Side-chain substitutions in a nanobody against a Holophaga monooxygenase

The target is an antibiotic biosynthesis monooxygenase from Holophaga, or possibly one domain of it, and the binder is a nanobody. Every structure and binding outcome here comes from a predictive model, not from measurement.

Target sequence: MIAIVANLHARPGEAPGLEAALRTMVRESCQEPGTLAYGFCREGDAFVVTEYYADESACKAHSEGPALKAFFGKAAPLLADAPVIFQAPLVDGFGFGAPKAH

Starting nanobody: QVQLVESGGGLVQAGGSLRLSCAASGSTISRYTMGWYRQAPGKERELVAAIIVIIDYPYYADSVKGRFTISRDNAKNTVYLQMNSLKPEDTAVYYCAASDAPRYERYWGQGTQVTVSS

Predicted structure:
């Protein structure tokens, strides 16, 4: 199982657009079989995305998939800075078998 | 924790090219979003280009798209900025940065001067 934490920052006034793009990303990621969980938080212009994948193959499928490409196309002009991500194998956790609801 | 050393800056005529290098030590670049930022006199430091190393995904400021290319060599633990079709407005101190999500920190090099003359 692979975990990702992504940090994004919107330009002043652009946070609503970035939130809309991330809401689309949540809906699209829900349709991906190997994507176990995908969500985000917002505080002002700061966003944190949390993502969990069944394995490296599932993580690669998401990273190379059309939903992420479309997201970056919409989001790139809205960002104040480059996204920063942390990706690692999950050491321990629970709750990843729950049914998706989007 | 990570140390960054920039090189390759200098004086170049408009329309010319330069290649900047950022050698990292103390940690692997694959841990970070690696970036190039620049600061001209009297201006704020701005993003030029960045690469999310682990997924190999580059970002560019609109002002440099099509002229600049960010790349990396994981074996040399080094990031590059190829700057083509340089303009006088590209004149700035260029900084390499490593952004660490788990620590919420950004580490900077000392900077390298790029001067583009007309």
């Amino acid at each position: 199982m692979i975990a990702i934490v992504a940090n994004l920052h919107a330009r002043p006034g652009e946070a609503p657009g970035l939130e809309a793009a991330l809401r689309t990303m949540v809906r699209e990621s829900c349709q991906e079989p190997g994507t176990l969980a995908y969500g985000f938080c917002r505080e002002g212009d700061a966003f944190v995305v949390t993502e969990y994948y069944a394995d490296e193959s599932a993580c690669k499928a998401h990273s190379e998939g059309p939903a992420l490409k479309a997201f970056f196309g919409k989001a790139a002009p809205l960002l104040a800075d480059a996204p920063v991500i942390f990706q690692a194998p999950l050491v321990d956790g629970f709750g990843f078998g729950a049914p998706k609801a989007h | 924790q990570v140390q960054l050393v920039e090189s390759g800056g200098g004086l170049v005529q408009a329309g010319g090219s330069l290649r900047l290098s950022c050698a990292a030590s103390g940690s692997t670049i694959s841990r970070y979003t690696m970036g190039w930022y620049r600061q001209a006199p009297g201006k704020e430091r701005e993003l030029v280009a960045a690469i999310i190393v682990i997924i190999d995904y580059p970002y560019y400021a609109d002002s440099v798209k099509g002229r600049f290319t960010i790349s990396r060599d994981n074996a040399k633990n080094t990031v590059y900025l190829q700057m083509n079709s340089l303009k006088p407005e590209d004149t700035a101190v260029y900084y390499c940065a490593a952004s660490d999500a788990p620590r919420y920190e950004r580490y900077w090099g000392q900077g390298t001067q790029v001067t583009v003359s007309s």

Residues are numbered sequentially along each chain, without an antibody numbering scheme. The starting design sits across a target strand, the loop before it and a neighboring helical surface. In CDR1, Thr33 hydrogen-bonds to the backbone of target Pro83. CDR2 lays isoleucines against target Ile85 and tyrosines against target Phe72 and Ala76, while CDR3 covers target Val84 and Phe86. Target Asp81 makes a hydrogen bond with framework Tyr37 and a salt bridge with CDR3 Arg106.

Each trial alters the parent sequence, meaning the best design so far, and is compared with it. Substitutions are always in the nanobody.

Trial 1. Ile54Thr in CDR2 with Ser99Glu in CDR3 is predicted to diminish binding. In the parent, Ile54 rests on target Ile85 and Gln87, and Ser99 on target Val84, but the variant cannot be placed reliably. Both substitutions bring more polarity to a greasy strand, and either could be responsible. The parent stays.

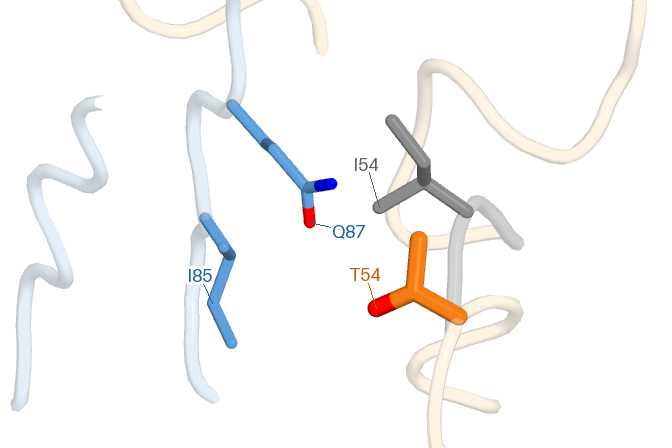
Ile54Thr near target Ile85 and Gln87, with the old side chain gray, the new one orange and target residues blue. Throughout, dashed lines are the polar contacts of just the one model drawn; the text counts only contacts that most of the models share.

Trial 2. Thr33Ser, in CDR1, comes out behind in the prediction and is dropped. Threonine bonds to the backbone of target Pro83 and touches target Val84, whereas the serine variant has no dependable pose. Serine keeps the hydroxyl but lacks the methyl group, suggesting that nonpolar bulk matters here.

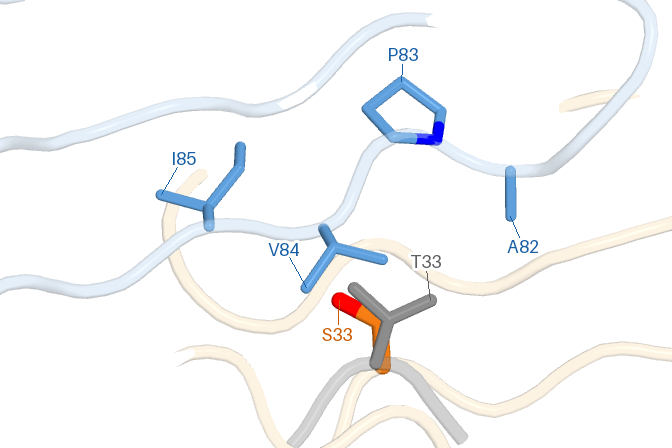
Thr33Ser beside target Ala82, Pro83, Val84 and Ile85.

Trial 3. Tyr59Met, in CDR2, leaves predicted binding about the same. Methionine retains tyrosine's contacts with target Ala76 and Pro83 and trades Leu79 for Phe72. This hydrophobic patch apparently does not require an aromatic ring. The parent is unchanged.

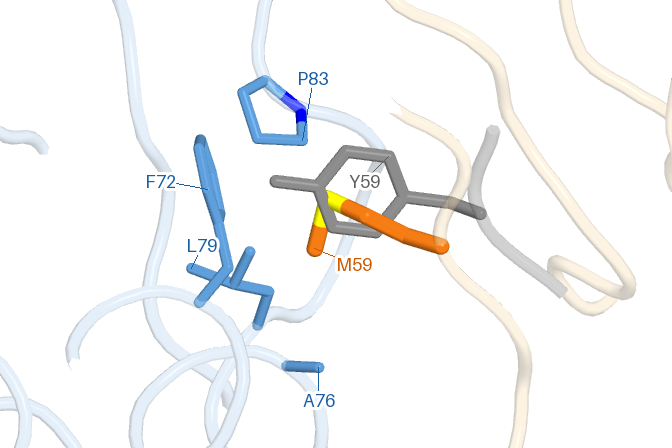
Tyr59Met among target Phe72, Ala76, Leu79 and Pro83.

Trial 4. Val53Ile with Tyr59Gly, both in CDR2, is predicted to bind better and becomes the parent sequence. Neither residue at 53 holds a steady target contact, and Gly59 only grazes target Phe72 and Ala76. The nanobody shifts, however: Tyr37 gains a hydrogen bond to the backbone of target Ala82, and Ile52 reaches target Phe72, while Ile54 leaves target Gln87. Removing the ring may permit a better seating, though the two substitutions cannot be separated.

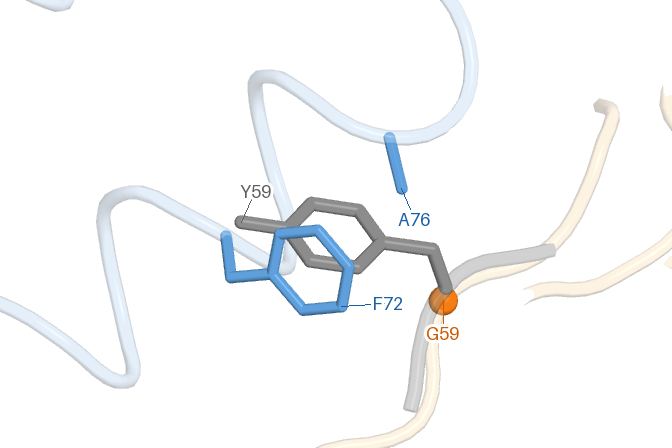
Tyr59Gly near target Phe72 and Ala76, with the old binder laid onto the new pose.

Trial 5. Tyr57Pro in CDR2 with Tyr104Phe in CDR3 is less likely to bind, by the model, and is set aside. Tyr57 bonds to the backbone of target Ser63 and lies against Leu68, Lys69 and Phe72, of which proline keeps only Lys69. Phe104 makes fuller contact with target Asn7, but Thr33 loses its hold on target Pro83. Proline's constrained backbone may disturb the fit, although Phe104 could contribute.

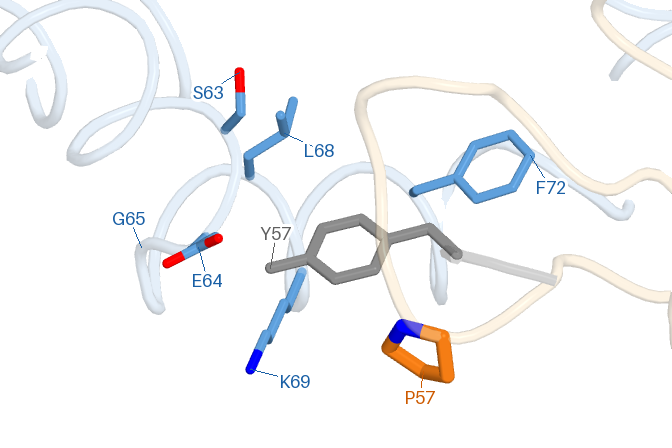
Tyr57Pro facing target Ser63, Leu68, Lys69 and Phe72.

Trial 6. Ala50Val in CDR2 with Tyr104Arg in CDR3 comes out level in the prediction, so the parent stands. Val50 adds target Phe72 to alanine's contact with Ala82, while framework Leu47 loses Ala82. Arg104 gives up tyrosine's faint touch on target Asn7. Small gains and losses may cancel.

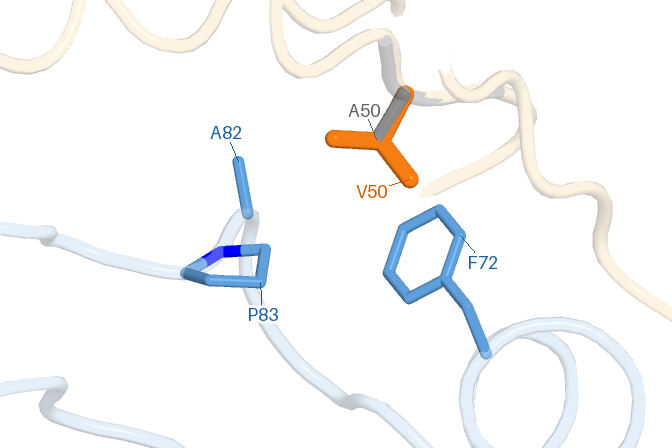
Ala50Val near target Phe72, Ala82 and Pro83.

Trial 7. Ala101Gly, in CDR3, is predicted to diminish binding sharply and is not kept. Alanine sits against target Val84, Ile85 and Phe86, and without it the model finds no convincing pose. In this loop, with Pro102 next door, the methyl group may supply needed packing or restrain the backbone.

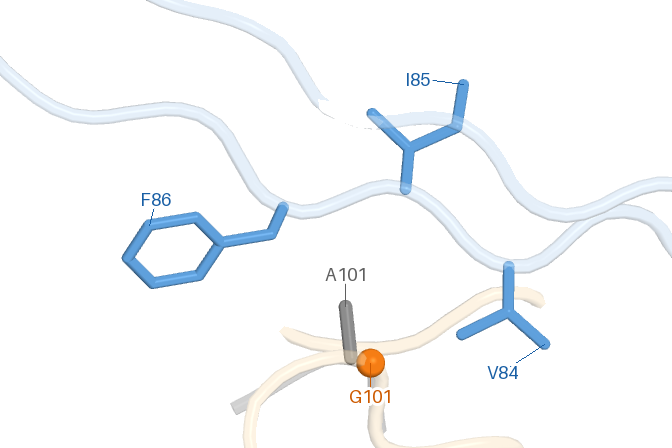
Ala101Gly over target Val84, Ile85 and Phe86.

Trial 8. Ile52Val with Pro58Leu, both in CDR2, falls far behind in the prediction. In the parent, which stays, Ile52 spans target Phe72 and Ile85, and Pro58 brushes Phe72. The variant's placement is uncertain. A shorter residue at 52 might fail to bridge helix and strand, or losing proline might loosen the loop.

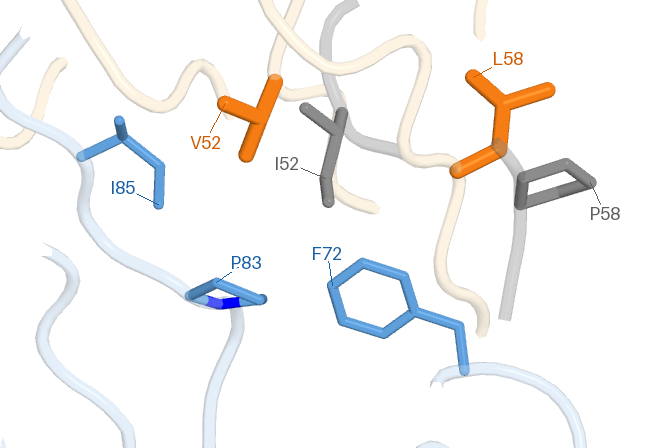
Ile52Val and Pro58Leu near target Phe72, Pro83 and Ile85.

Trial 9. Arg31Lys in CDR1 with Pro102Ala in CDR3 is predicted to boost binding, and both are carried forward. Position 31 has no stable target contact either way, and Ala102 rests on target Phe86 as proline did. The contacts do not explain the gain, though freeing the CDR3 backbone is one possibility.

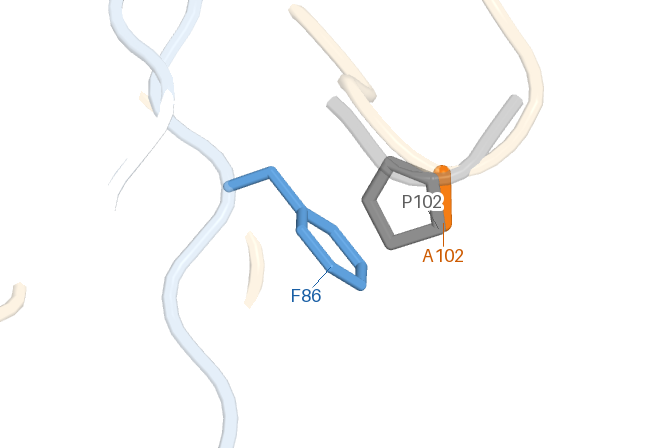
Pro102Ala against target Phe86.

Trial 10. Tyr57Arg with Ala102Pro is predicted to bind much worse and is discarded. The parent's Tyr57 engages target Ser63, Leu68 and Lys69, and Ala102 touches target Phe86, but no trustworthy pose emerges for the variant. Arginine would put positive charge near target Lys69, and proline undoes part of the previous change, so either may be at fault.

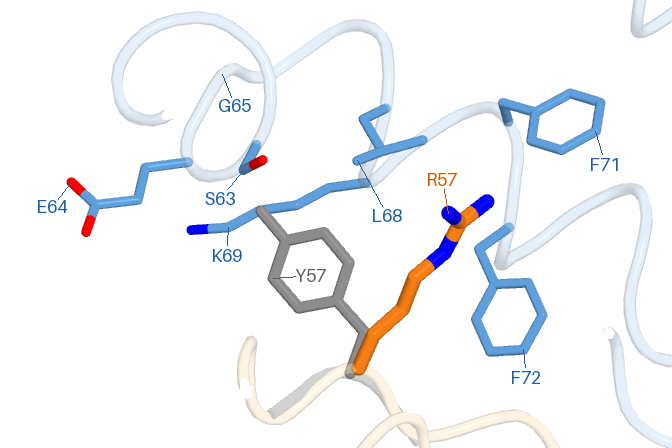
Tyr57Arg near target Ser63, Leu68, Lys69 and Phe72, with the variant laid onto the earlier design's pose.

Trial 11. Asp100Phe, in CDR3, is less likely to bind, by the model, and the parent remains. Like aspartate, phenylalanine only skims target Val84, so the added hydrophobic surface finds little to cover. Elsewhere, Tyr104 settles on target Asn7, and Tyr57 leaves target Leu68 and moves its hydrogen bond from the Ser63 backbone to that of Lys69. The cost may be indirect, through loop shape.

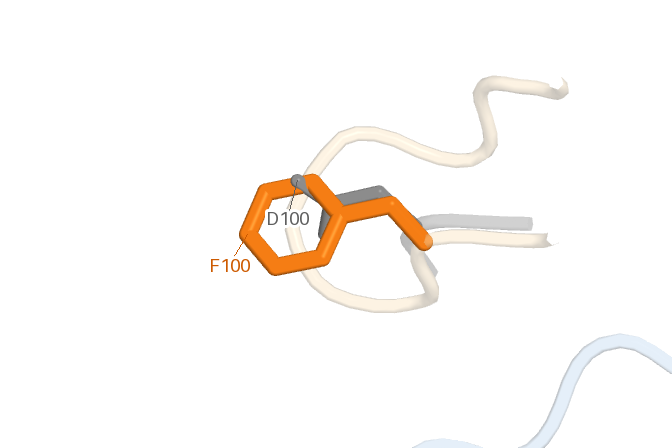
Asp100Phe, with no target residue close enough to be drawn.

Trial 12. Ala101Gly, tried on the current parent, is predicted to bind far better and is adopted. Glycine has only glancing contact with target Val84, Ile85 and Phe86, which alanine pressed against, but Ser99 now meets target Val84 and Tyr104 lies on target Asn7 and Val84. This reverses trial 7, whose parent differed only in having Arg31 and Pro102. The adjacent residue is the likelier explanation: with alanine at 102, glycine may let the loop settle in a way that proline prevents.

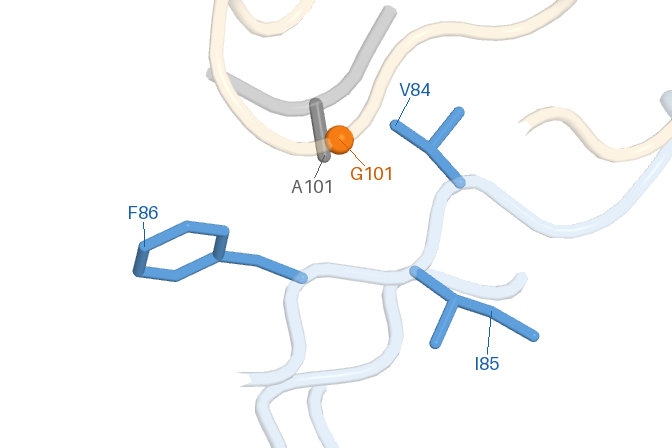
Ala101Gly beside target Val84, Ile85 and Phe86.

Trial 13. Ala102Leu with Tyr104Trp, both in CDR3, is predicted to diminish binding greatly and is not retained. Leu102 still contacts target Phe86, and Trp104 keeps target Asn7 but loses Val84. The whole nanobody moves, breaking the bond from Tyr37 to the backbone of target Ala82. The extra bulk may push it off its earlier seat.

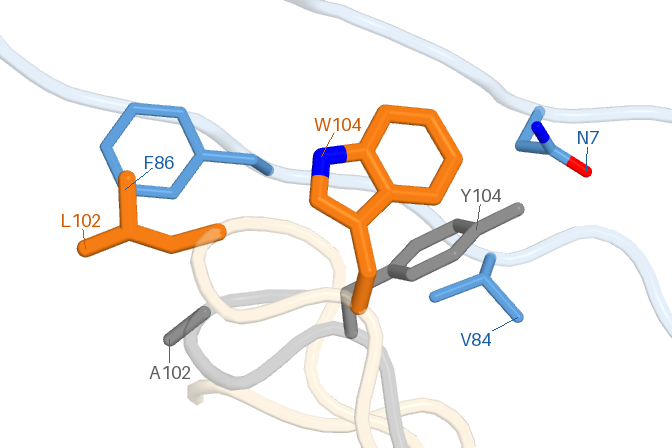
Ala102Leu and Tyr104Trp near target Asn7, Val84 and Phe86.

Trial 14. Gly59Tyr with Gly101Ala, restoring the original residues, comes out far behind in the prediction, so both glycines stay. Tyr59 bonds to the backbone of target Ala76 and touches Ala76, Leu79 and Ala82, while Ala101 presses on target Val84 and Phe86. Yet the pose shifts, Thr33 loses packing against target Ala82 and Pro83, and Tyr37 loses its bond to Ala82. Richer local contacts can apparently cost the overall fit.

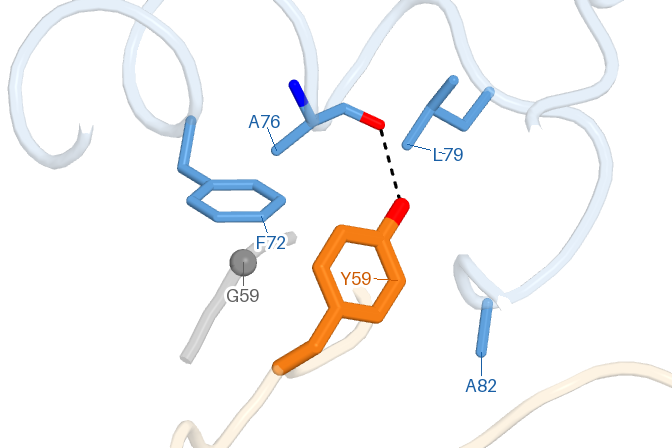
Gly59Tyr among target Phe72, Ala76, Leu79 and Ala82.

Trial 15. Tyr57Pro, now on its own, is predicted to bind worse and is rejected. Again only the contact with target Lys69 survives at this position. Farther off, Thr33 and Ala50 lose target Ala82, and Leu47 loses target Ala80. These distant effects suggest that proline alters how CDR2 seats the nanobody.

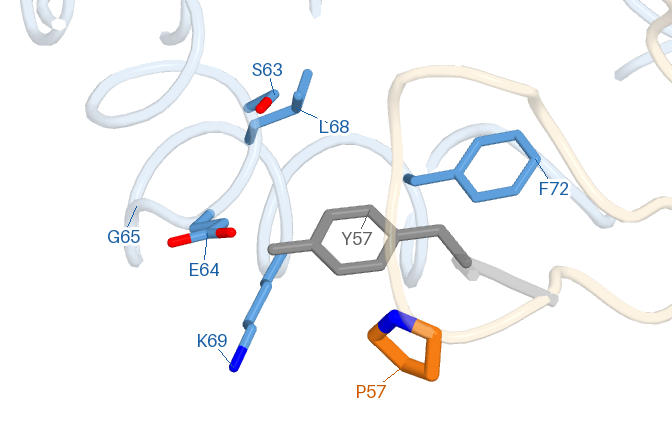
Tyr57Pro beside target Ser63, Leu68, Lys69 and Phe72.

Trial 16. Tyr57Ile with Gly59Val is less likely to bind, by the model, and the parent is kept. Ile57 holds target Leu68 and Phe72 but gives up Lys69 and the bond to Ser63, while Val59 leans on Phe72. Tyr37 again loses its bond to target Ala82, along with its packing on Asp81. These branched side chains may crowd the helix and displace the framework.

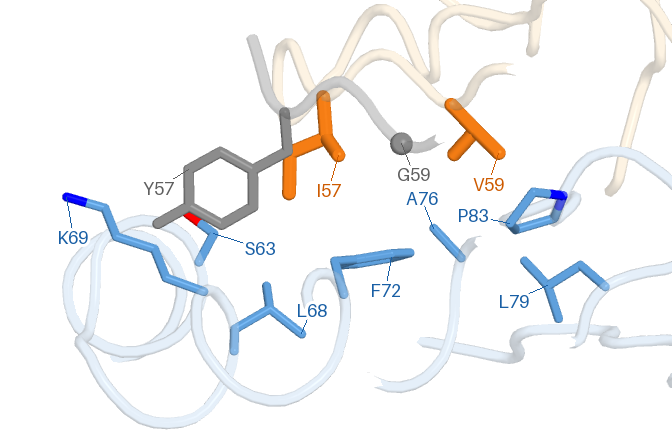
Tyr57Ile and Gly59Val near target Ser63, Leu68, Lys69, Phe72 and Ala76.

Trial 17. Tyr57Ser makes no real difference to predicted binding, and Tyr57 stays. Serine merely grazes target Phe72, forgoing the tyrosine's hydrogen bond and helix packing. Those contacts therefore look dispensable, and proline's penalty more likely reflects its backbone than the missing aromatic ring.

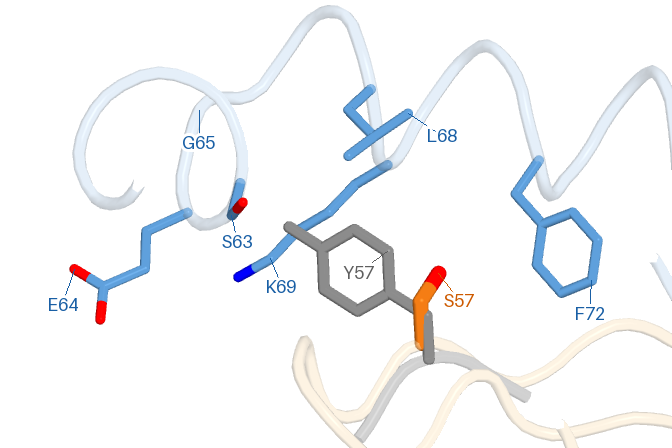
Tyr57Ser facing target Ser63, Leu68, Lys69 and Phe72.

Trial 18. Thr33Val in CDR1 with Ala50Met in CDR2 comes out ahead in the prediction and becomes the parent sequence. Valine cannot make threonine's hydrogen bond, but it nestles against target Pro83 and Ile85. Methionine extends from target Ala82 to Phe72, Ala76 and Leu79, much of the patch that position 59 once covered. Leu47 gains a backbone hydrogen bond to target Arg11. Fuller hydrophobic packing plausibly explains the gain, but neither substitution is tested alone.

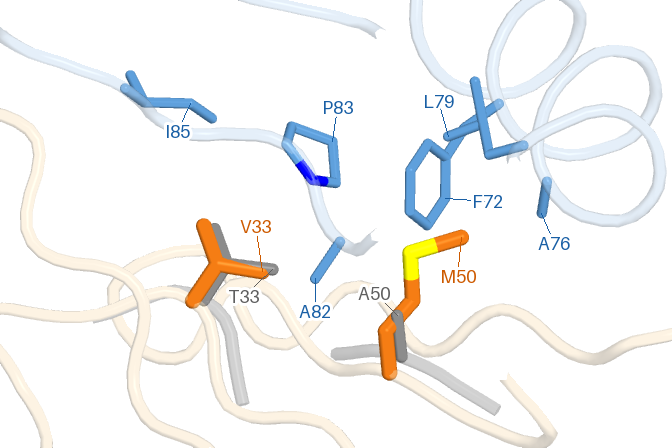
Thr33Val and Ala50Met against target Phe72, Ala76, Leu79, Ala82, Pro83 and Ile85.

Trial 19. Gly101Ile is predicted to bind far worse, so glycine remains. Isoleucine contacts target Ile85 and Phe86 more fully, but Ala102 loses target Phe86 and Tyr57 loses its bond to target Ser63. A bulky side chain here probably holds the rest of the loop away from the strand.

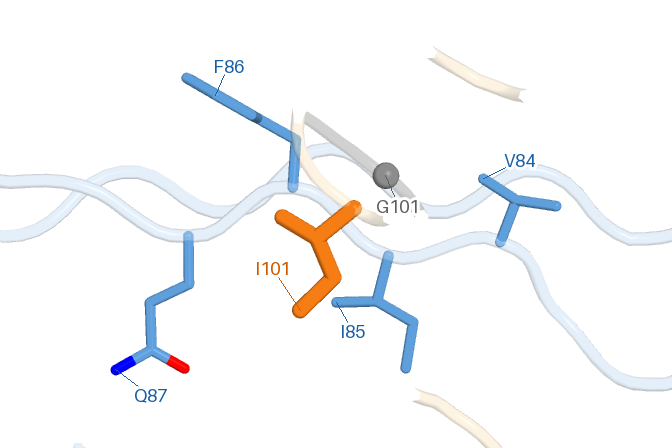
Gly101Ile over target Val84, Ile85, Phe86 and Gln87.

The best design overall is the one from trial 18, carrying Arg31Lys, Thr33Val, Ala50Met, Val53Ile, Tyr59Gly, Ala101Gly and Pro102Ala. It is predicted to bind far better than the starting nanobody, and the model is confident in its interface.

Final nanobody: QVQLVESGGGLVQAGGSLRLSCAASGSTISKYVMGWYRQAPGKERELVAMIIIIIDYPGYADSVKGRFTISRDNAKNTVYLQMNSLKPEDTAVYYCAASDGARYERYWGQGTQVTVSS

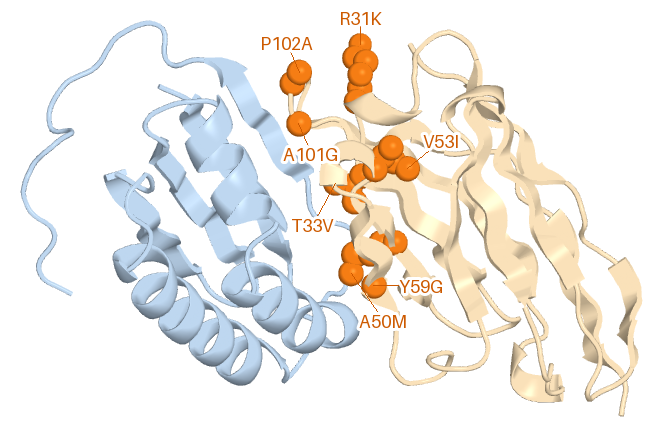
The whole final complex, with the target pale blue, the binder pale orange and side chains that differ from the start as orange spheres.

For this target, the predictions favor a hydrophobic center made of nanobody Val33, Met50 and Ile52, covering target Phe72, Ala76, Leu79, Ala82, Pro83 and Ile85. Position 33 seems to need nonpolar bulk more than a hydroxyl, and position 50 accommodates a long, flexible side chain. Beside this center, Tyr37 and Arg106 pair with target Asp81 and the Ala82 backbone, and Leu47 lies along the same target loop. These residues are never substituted, but losing the bond from Tyr37 to Ala82 repeatedly accompanies poorer predictions.

Around that center, the predictions favor small residues: glycine at 59, and glycine at 101 provided that it comes with the change from proline to alanine at 102, which is only tested alongside Lys31. Ser99, Ala102 and Tyr104 then lie against target Val84, Phe86 and Asn7. Position 57 accepts tyrosine or serine. The substitutions to avoid are serine at 33, proline at 57, phenylalanine at 100, isoleucine at 101 and joint enlargement of 102 and 104. In the model, extra contact at one position tends to help only when the rest of the nanobody stays well seated.